Side-chain changes in an antibody Fv designed against a Fusobacterium GIY-YIG protein

The target is a GIY-YIG domain-containing protein from Fusobacterium, and the sequence used here may be just one domain of it. The site spans helices, strands and loops, and mixes charged side chains with tyrosines, threonines and glycines.

Target sequence: MDYYVYIIRCKDNSLYTGITTDVERRYKEHKQGTGAKYTKSKGVLKIEIIFKCNGRGEASKIEYYIKKMTKDQKERELNEIKGFKTLILRDLGIIVE

The binder is an antibody Fv with a heavy chain (HC) and a light chain (LC). Binder residues always carry one of these labels, and numbering runs sequentially along each chain, not by an antibody scheme.

Starting design: VH: QVQLQESGPGLVKPSETLSLTCTVSGFSLSFYFIHWVRQAPGKGLEWLGVIEVKGGAEYNTPFTSRLTISVDTSKNQFSLKLSSVTAADTAVYYCARESSSDFDHWGQGTLVTVSS VL: EIVLTQSPDFQSVTPKEKVTITCRASQSVHALLHWYQQKPDQSPKLLIKHVSFLQSGIPSRFSGSGSGTDFTLTINSLEAEDAATYYCQQYTSDLLTFGQGTKLEIK

In silico complex, binder last:
Amino acid sequence: MDYYVYIIRCKDNSLYTGITTDVERRYKEHKQGTGAKYTKSKGVLKIEIIFKCNGRGEASKIEYYIKKMTKDQKERELNEIKGFKTLILRDLGIIVE
Amino acid sequence: QVQLQESGPGLVKPSETLSLTCTVSGFSLSFYFIHWVRQAPGKGLEWLGVIEVKGGAEYNTPFTSRLTISVDTSKNQFSLKLSSVTAADTAVYYCARESSSDFDHWGQGTLVTVSS
Amino acid sequence: EIVLTQSPDFQSVTPKEKVTITCRASQSVHALLHWYQQKPDQSPKLLIKHVSFLQSGIPSRFSGSGSGTDFTLTINSLEAEDAATYYCQQYTSDLLTFGQGTKLEIK
């Protein structure tokens, strides 16, 4: 089953990371304020990135990896998406789309 | 306030289908992965499976032929059906909400006894 | 399937003692290892997630450590209320697994 790890930009310029099997539905819930308390409180600006993974185990590892990053590290990687995918492959051994 | 509550019959006959519901409140059920976990009397925790609203369900290997997990968003409910039950299926059944591969909220559990 | 093996299965302990519970994974779970406490007739309660992150409302006498395949839950100066069964759990593959449990009783 395909899993997705996504990063949302909030209106206060903060970042939120999540996992889903259905990005369109999950993003709609975030925009409507019916999702996470964090994104309800901060407001949603846009999706910055979606990583497609193979299975739940890959998604869990990627989510934790991203959540452990500092804001500055995330911002640098979001500026170079090819580099971000390369970092995930190097550190986790996971190929994402 | 996040709450999960299991409900269903306390007694099920062998060979029949066990049916349970998990009613949730205080969060959007379509936003989270919800799991079913059971515990036979005096035994450890056993993972049954997981669902996200539209993403379908995934099941633990021993249960792939007997277990169905489903969701009804209009009722804020997740459901479990386990077919062809035996005495080995006697357990307390829990639903639990996943946070980041962990379970941050659990229902109180409901005991299901499989007996003639 | 990743098997989690806890040690010991059972331990009778005296209040104020330091208690150590181990969880060994059959293959690496990285840092995606969680600990639960279950008191009699209660649902499991999340104590620690991602090896070492203590959850809100959990006393600071609880701590976790480890990485990869070897993990430890420590109770520094046991209290009587800590008598419970403890489980480790992972979800780094398509199959979620728990350890078999460690039961602590007060002497």

Every structure described here, and every gain, loss or tie, is a computational estimate rather than a measurement.

The first design makes the change LC His50Trp in CDR-L2, where the histidine rests against target Tyr64. It is predicted to bind much more weakly than the start. No reliable model of the complex emerges, so the new contacts are unknown, but the larger indole ring may not fit beside the tyrosine.

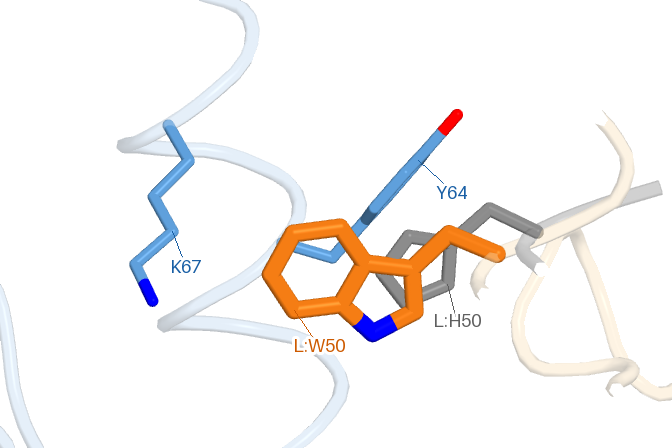
LC His50Trp beside target Tyr64 and Lys67, with the old side chain in gray, the new one in orange and target residues in blue. Here and below, any dashes link polar atoms that lie close in one sampled model; the text follows the consensus of the predictions, so the two can differ.

In CDR-L3, LC Thr92Arg replaces a threonine that only grazes target Gly57 and Lys61. The calculation strongly disfavors it relative to the start and cannot place the binder with confidence. A long, positive side chain near target Lys61 could bring both crowding and repulsion.

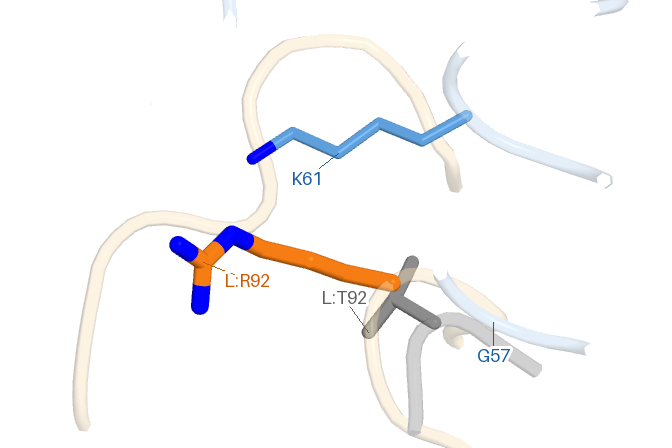
LC Thr92Arg with target Gly57 and Lys61.

LC Thr92Asp puts the opposite charge at the same spot, beside target Gly57 and Lys61. It comes out far behind the start in the prediction, with no dependable structure. A nearby lysine does not guarantee a useful salt bridge, and the two results suggest that this position tolerates charge of either sign poorly.

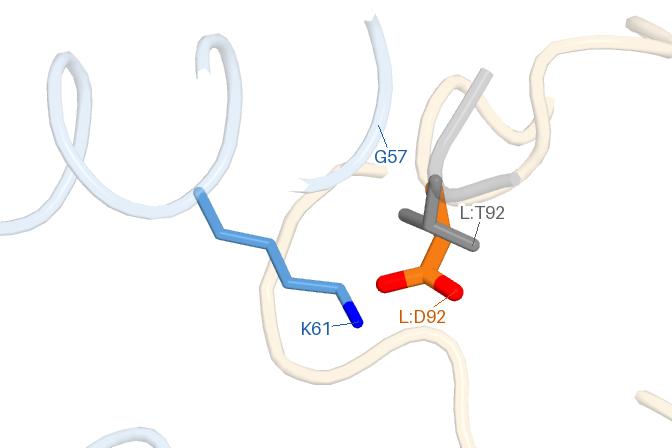
LC Thr92Asp with target Gly57 and Lys61.

HC Phe33Ser changes a CDR-H1 ring that lies against target Tyr3, Ile19, Thr20 and Thr21. Predicted affinity is far lower than for the start. The binding geometry is uncertain, but serine is probably too small to cover this patch.

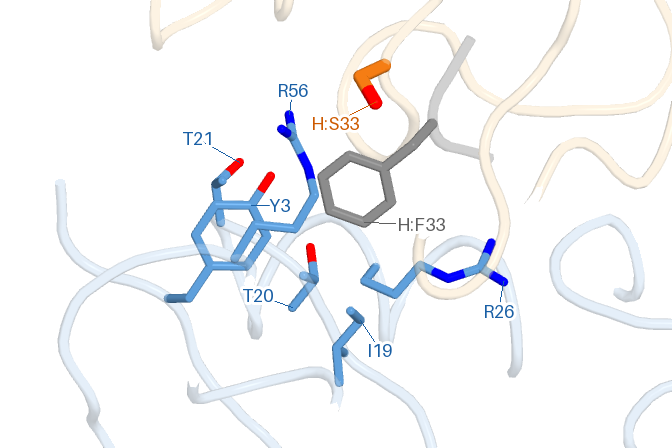
HC Phe33Ser among target Tyr3, Ile19, Thr20 and Thr21.

HC Glu52Lys reverses a charge in CDR-H2, where the glutamate forms salt bridges with target Arg25 and Arg26 and hydrogen bonds with target Thr20 and Thr21. The design is predicted to bind far more weakly than the start. It yields no trustworthy complex, plausibly because lysine brings a positive charge toward the arginines and cannot accept the same hydrogen bonds.

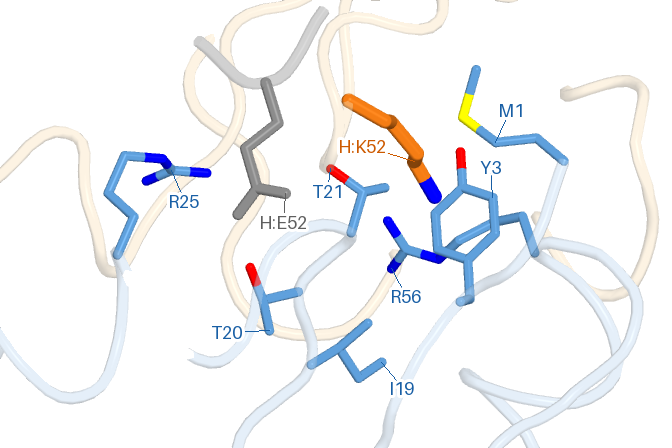
HC Glu52Lys, laid onto the starting design's pose, near target Thr20, Thr21 and Arg25.

LC His50Val exchanges the ring that meets target Tyr64 for a short, branched side chain. The prediction puts it far behind the start and leaves the binder's placement unresolved. Since tryptophan fares badly too, histidine's modest, flat, polar ring may suit this spot in a way that neither hydrophobic replacement does.

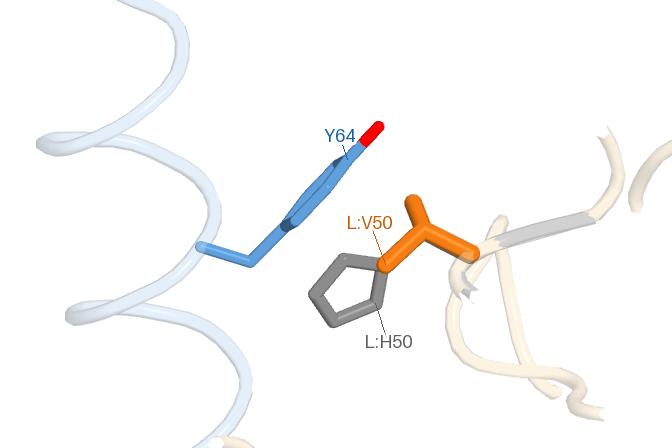
LC His50Val, laid onto the starting design's pose, beside target Tyr64.

LC Thr92Ser removes a methyl group from the threonine at the edge of target Gly57 and Lys61. It is favored by the calculation over the start and becomes the best design so far. The serine makes the same marginal contact, but the interface shifts elsewhere. The hydrogen bond to target Glu29 passes from HC Ser30 to HC Ser28, HC Ser100 switches its hydrogen bond from target Glu63 to Lys67, and LC Tyr91 leans on target Ser60 instead of Arg56. A small, neutral residue may let the Fv settle more comfortably, which also fits the arginine and aspartate results.

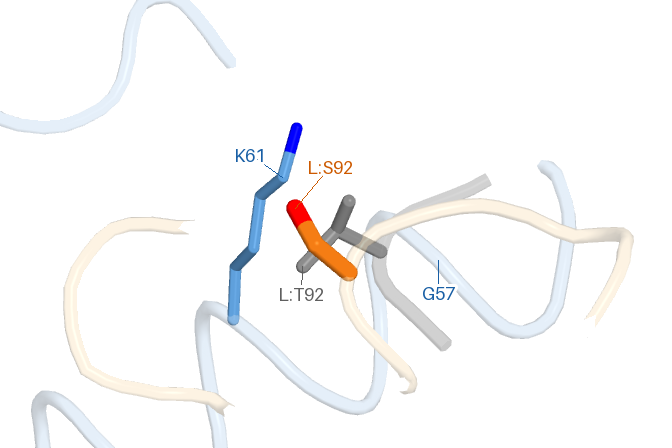
LC Thr92Ser with target Gly57 and Lys61.

With LC Ser92 carried forward, the next change is HC Phe31Arg in CDR-H1. The phenylalanine nestles among target Arg26, Glu29, His30, Gly35 and Ala36, and its backbone hydrogen-bonds to that arginine. Predicted affinity falls far below that of the best design so far. No clear binding arrangement is found; a flexible, charged side chain likely fills the ring's space poorly and may repel target Arg26.

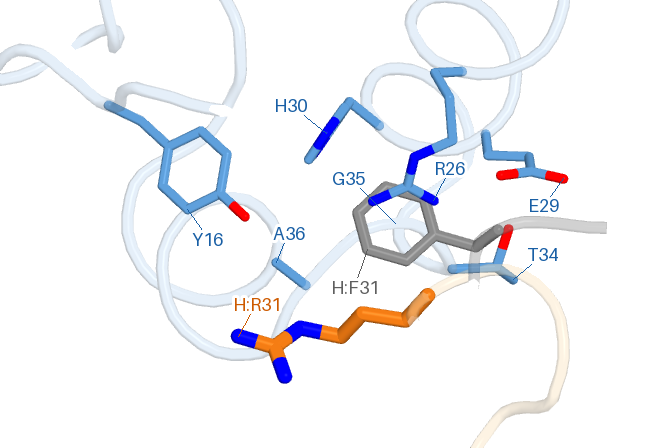
HC Phe31Arg among target Arg26, Glu29, His30, Gly35 and Ala36.

HC Phe33Gln puts an amide in place of the ring that now contacts target Tyr3, Ile19 and Thr20. The calculation heavily disfavors it against the best design so far, and its contacts cannot be assigned. Glutamine reaches farther than serine, so the likely shortcoming of both is the lack of a broad, nonpolar face.

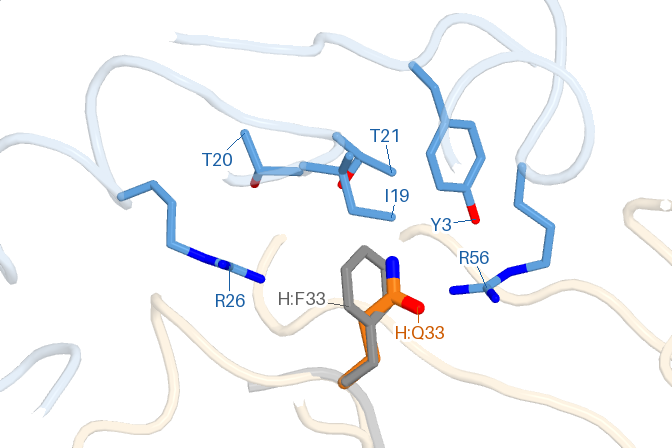
HC Phe33Gln, laid onto the earlier design's pose, near target Tyr3, Ile19, Thr20 and Thr21.

LC Asp94Ile alters a CDR-L3 aspartate that touches target Gly55 and hydrogen-bonds to the backbone of target Arg56 and Gly57. It is predicted to bind much more weakly than the best design so far, and no credible complex results. Those target residues begin a helix, where free backbone NH groups typically welcome a carboxylate. Isoleucine presumably leaves them without a partner.

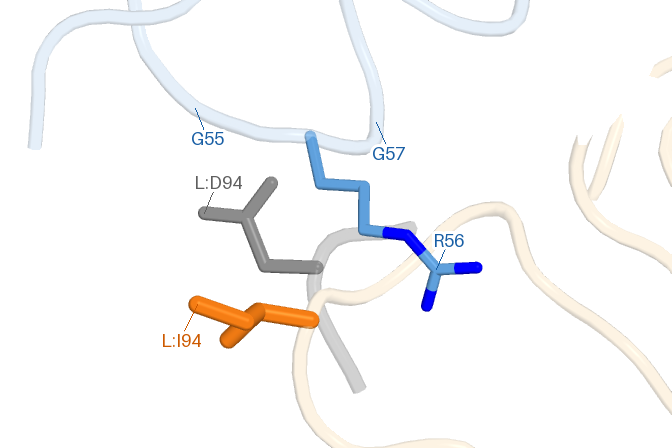
LC Asp94Ile with target Gly55, Arg56 and Gly57.

In CDR-L1, LC His30Ile replaces a histidine that now only brushes target Lys61. Predicted affinity is higher, making this the best design so far. The isoleucine sits more fully against the lysine. Much of a lysine side chain is hydrocarbon, which probably explains why an aliphatic neighbor suits it.

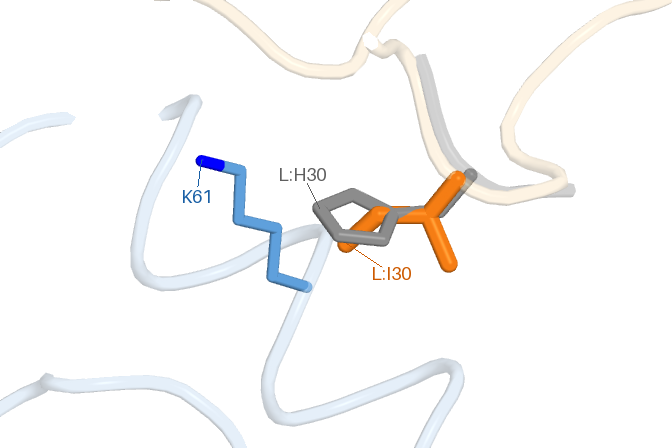
LC His30Ile beside target Lys61.

On the design carrying LC Ile30 and LC Ser92, HC Ser100Ala removes a CDR-H3 hydroxyl that hydrogen-bonds to target Lys67. It comes out behind in the prediction. Alanine keeps only faint contact with target Glu63 and Lys67, so the missing hydrogen bond is the likely cost.

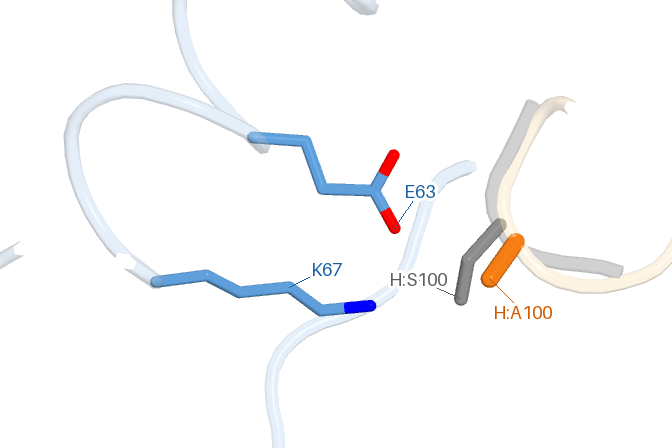
HC Ser100Ala with target Glu63 and Lys67.

HC Gly56Tyr adds a ring in CDR-H2, where the glycine just reaches target Met1. Compared with the best design so far, it is strongly disfavored by the calculation. There is no reliable structure to explain why, though the loop may need glycine's flexibility or lack room for tyrosine.

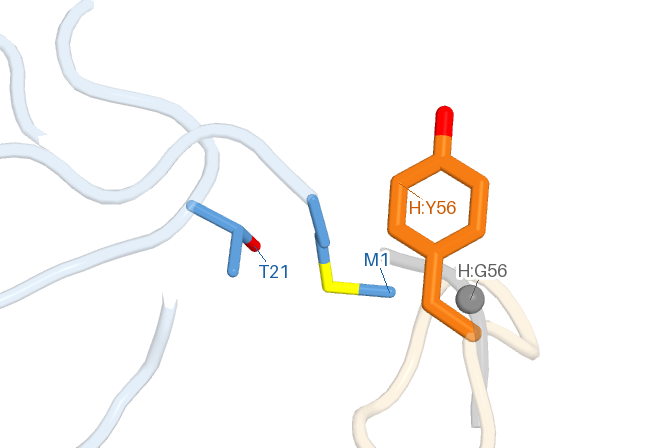
HC Gly56Tyr near target Met1 and Thr21.

Also in CDR-H2, HC Glu58Met changes a glutamate that lies against target Met1 and Tyr3 and hydrogen-bonds to the tyrosine. It is predicted to bind more weakly than the best design so far. The new side chain keeps target Met1 and reaches target Arg56, but this apparently does not repay the loss of both packing and hydrogen bonding with target Tyr3.

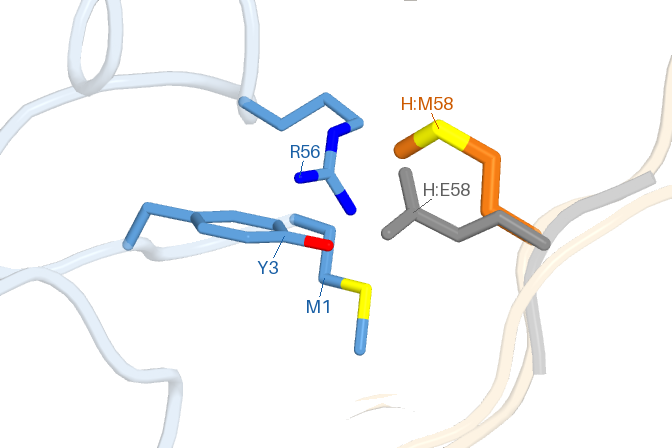
HC Glu58Met with target Met1, Tyr3 and Arg56.

LC Tyr91Phe takes the hydroxyl off a CDR-L3 ring that rests on target Ser60. Predicted affinity is about the same, and the best design so far keeps its tyrosine. Phenylalanine only skims target Arg56 and Ser60, suggesting that the hydroxyl and the closer packing contribute little.

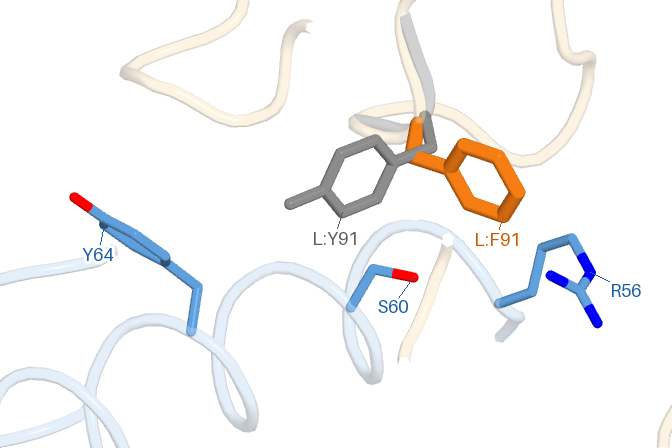
LC Tyr91Phe with target Arg56, Ser60 and Tyr64.

LC Tyr91Ala removes the whole ring from its place against target Ser60. This design is predicted to bind more tightly and becomes the best design so far. Alanine makes only slight contact with target Gly57 and Ser60, while HC Ser30 regains its hydrogen bond to target Glu29. Local contacts do not explain the gain. Given the tie with phenylalanine, shedding the ring's bulk may be what helps the Fv seat itself.

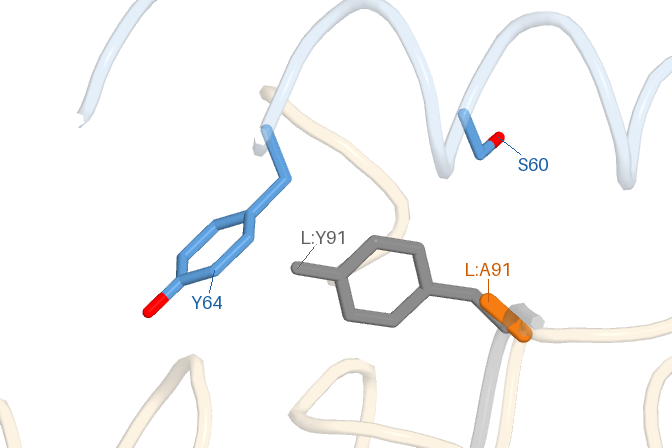
LC Tyr91Ala with target Ser60 and Tyr64.

With LC Ala91 also retained, HC Glu52Thr puts a short, neutral residue in place of the glutamate that engages target Thr20, Thr21, Arg25 and Arg26. It comes out far behind the best design so far in the prediction. Threonine still touches and hydrogen-bonds to target Thr21, but the salt bridges vanish. So do the hydrogen bond from HC Ser28 to target Glu29 and the backbone hydrogen bonds from HC Ser30 and HC Phe31 to target Arg25 and Arg26, respectively. Together with the lysine result, this suggests that the carboxylate both pairs with the arginines and positions them for CDR-H1.

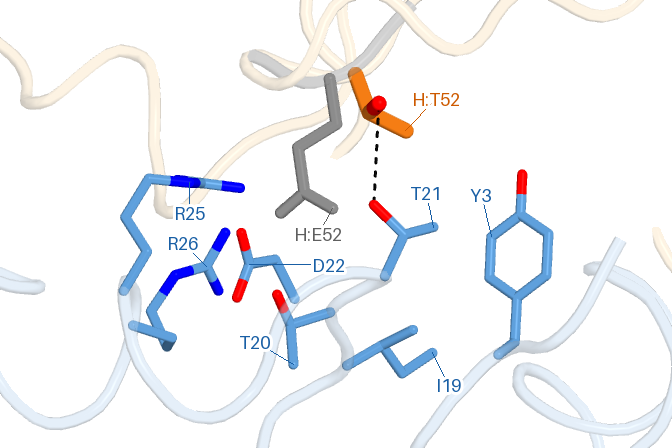
HC Glu52Thr among target Thr20, Thr21, Arg25 and Arg26.

The best design overall combines LC His30Ile, LC Tyr91Ala and LC Thr92Ser with an unchanged HC, and its predicted affinity is far higher than that of the start.

Final design: VH: QVQLQESGPGLVKPSETLSLTCTVSGFSLSFYFIHWVRQAPGKGLEWLGVIEVKGGAEYNTPFTSRLTISVDTSKNQFSLKLSSVTAADTAVYYCARESSSDFDHWGQGTLVTVSS VL: EIVLTQSPDFQSVTPKEKVTITCRASQSVIALLHWYQQKPDQSPKLLIKHVSFLQSGIPSRFSGSGSGTDFTLTINSLEAEDAATYYCQQASSDLLTFGQGTKLEIK

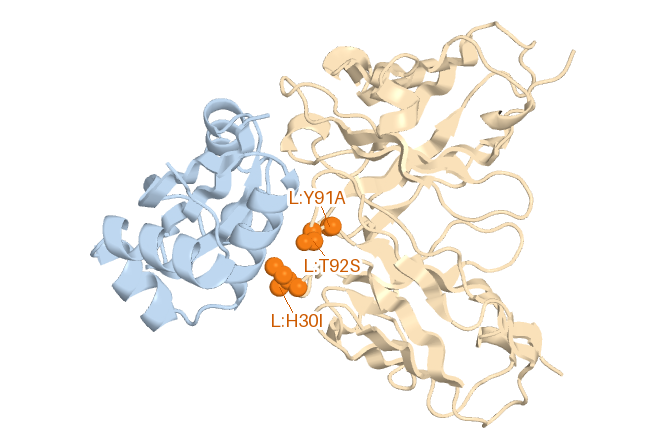
The whole final complex, with the target in pale blue, the binder in pale orange and the side chains changed by LC His30Ile, LC Tyr91Ala and LC Thr92Ser as orange spheres.

Against this target, the predictions favor an interface carried by well-placed acids and rings. The acids are HC Glu52 facing target Arg25 and Arg26, LC Asp94 at the backbone of target Arg56 and Gly57, and, with a smaller effect, HC Glu58 at target Tyr3. HC Glu98 also forms a modelled salt bridge with target Arg56, though no change tests it. The rings are HC Phe31 near target Arg26 and His30, HC Phe33 over target Tyr3 and Ile19, and LC His50 against target Tyr64.

Around these, the predictions favor a hydroxyl at HC position 100 for target Glu63 and Lys67, an aliphatic side chain at LC position 30 against target Lys61, and small, neutral residues at LC positions 91 and 92. They argue against neutralizing the tested acids or reversing the charge of HC Glu52, making either HC phenylalanine polar, or swapping LC His50 for a larger or smaller hydrophobic residue. They also disfavor charge at LC position 92 and a bulky ring at HC position 56, so a residue that hardly touches the target is not necessarily free to vary.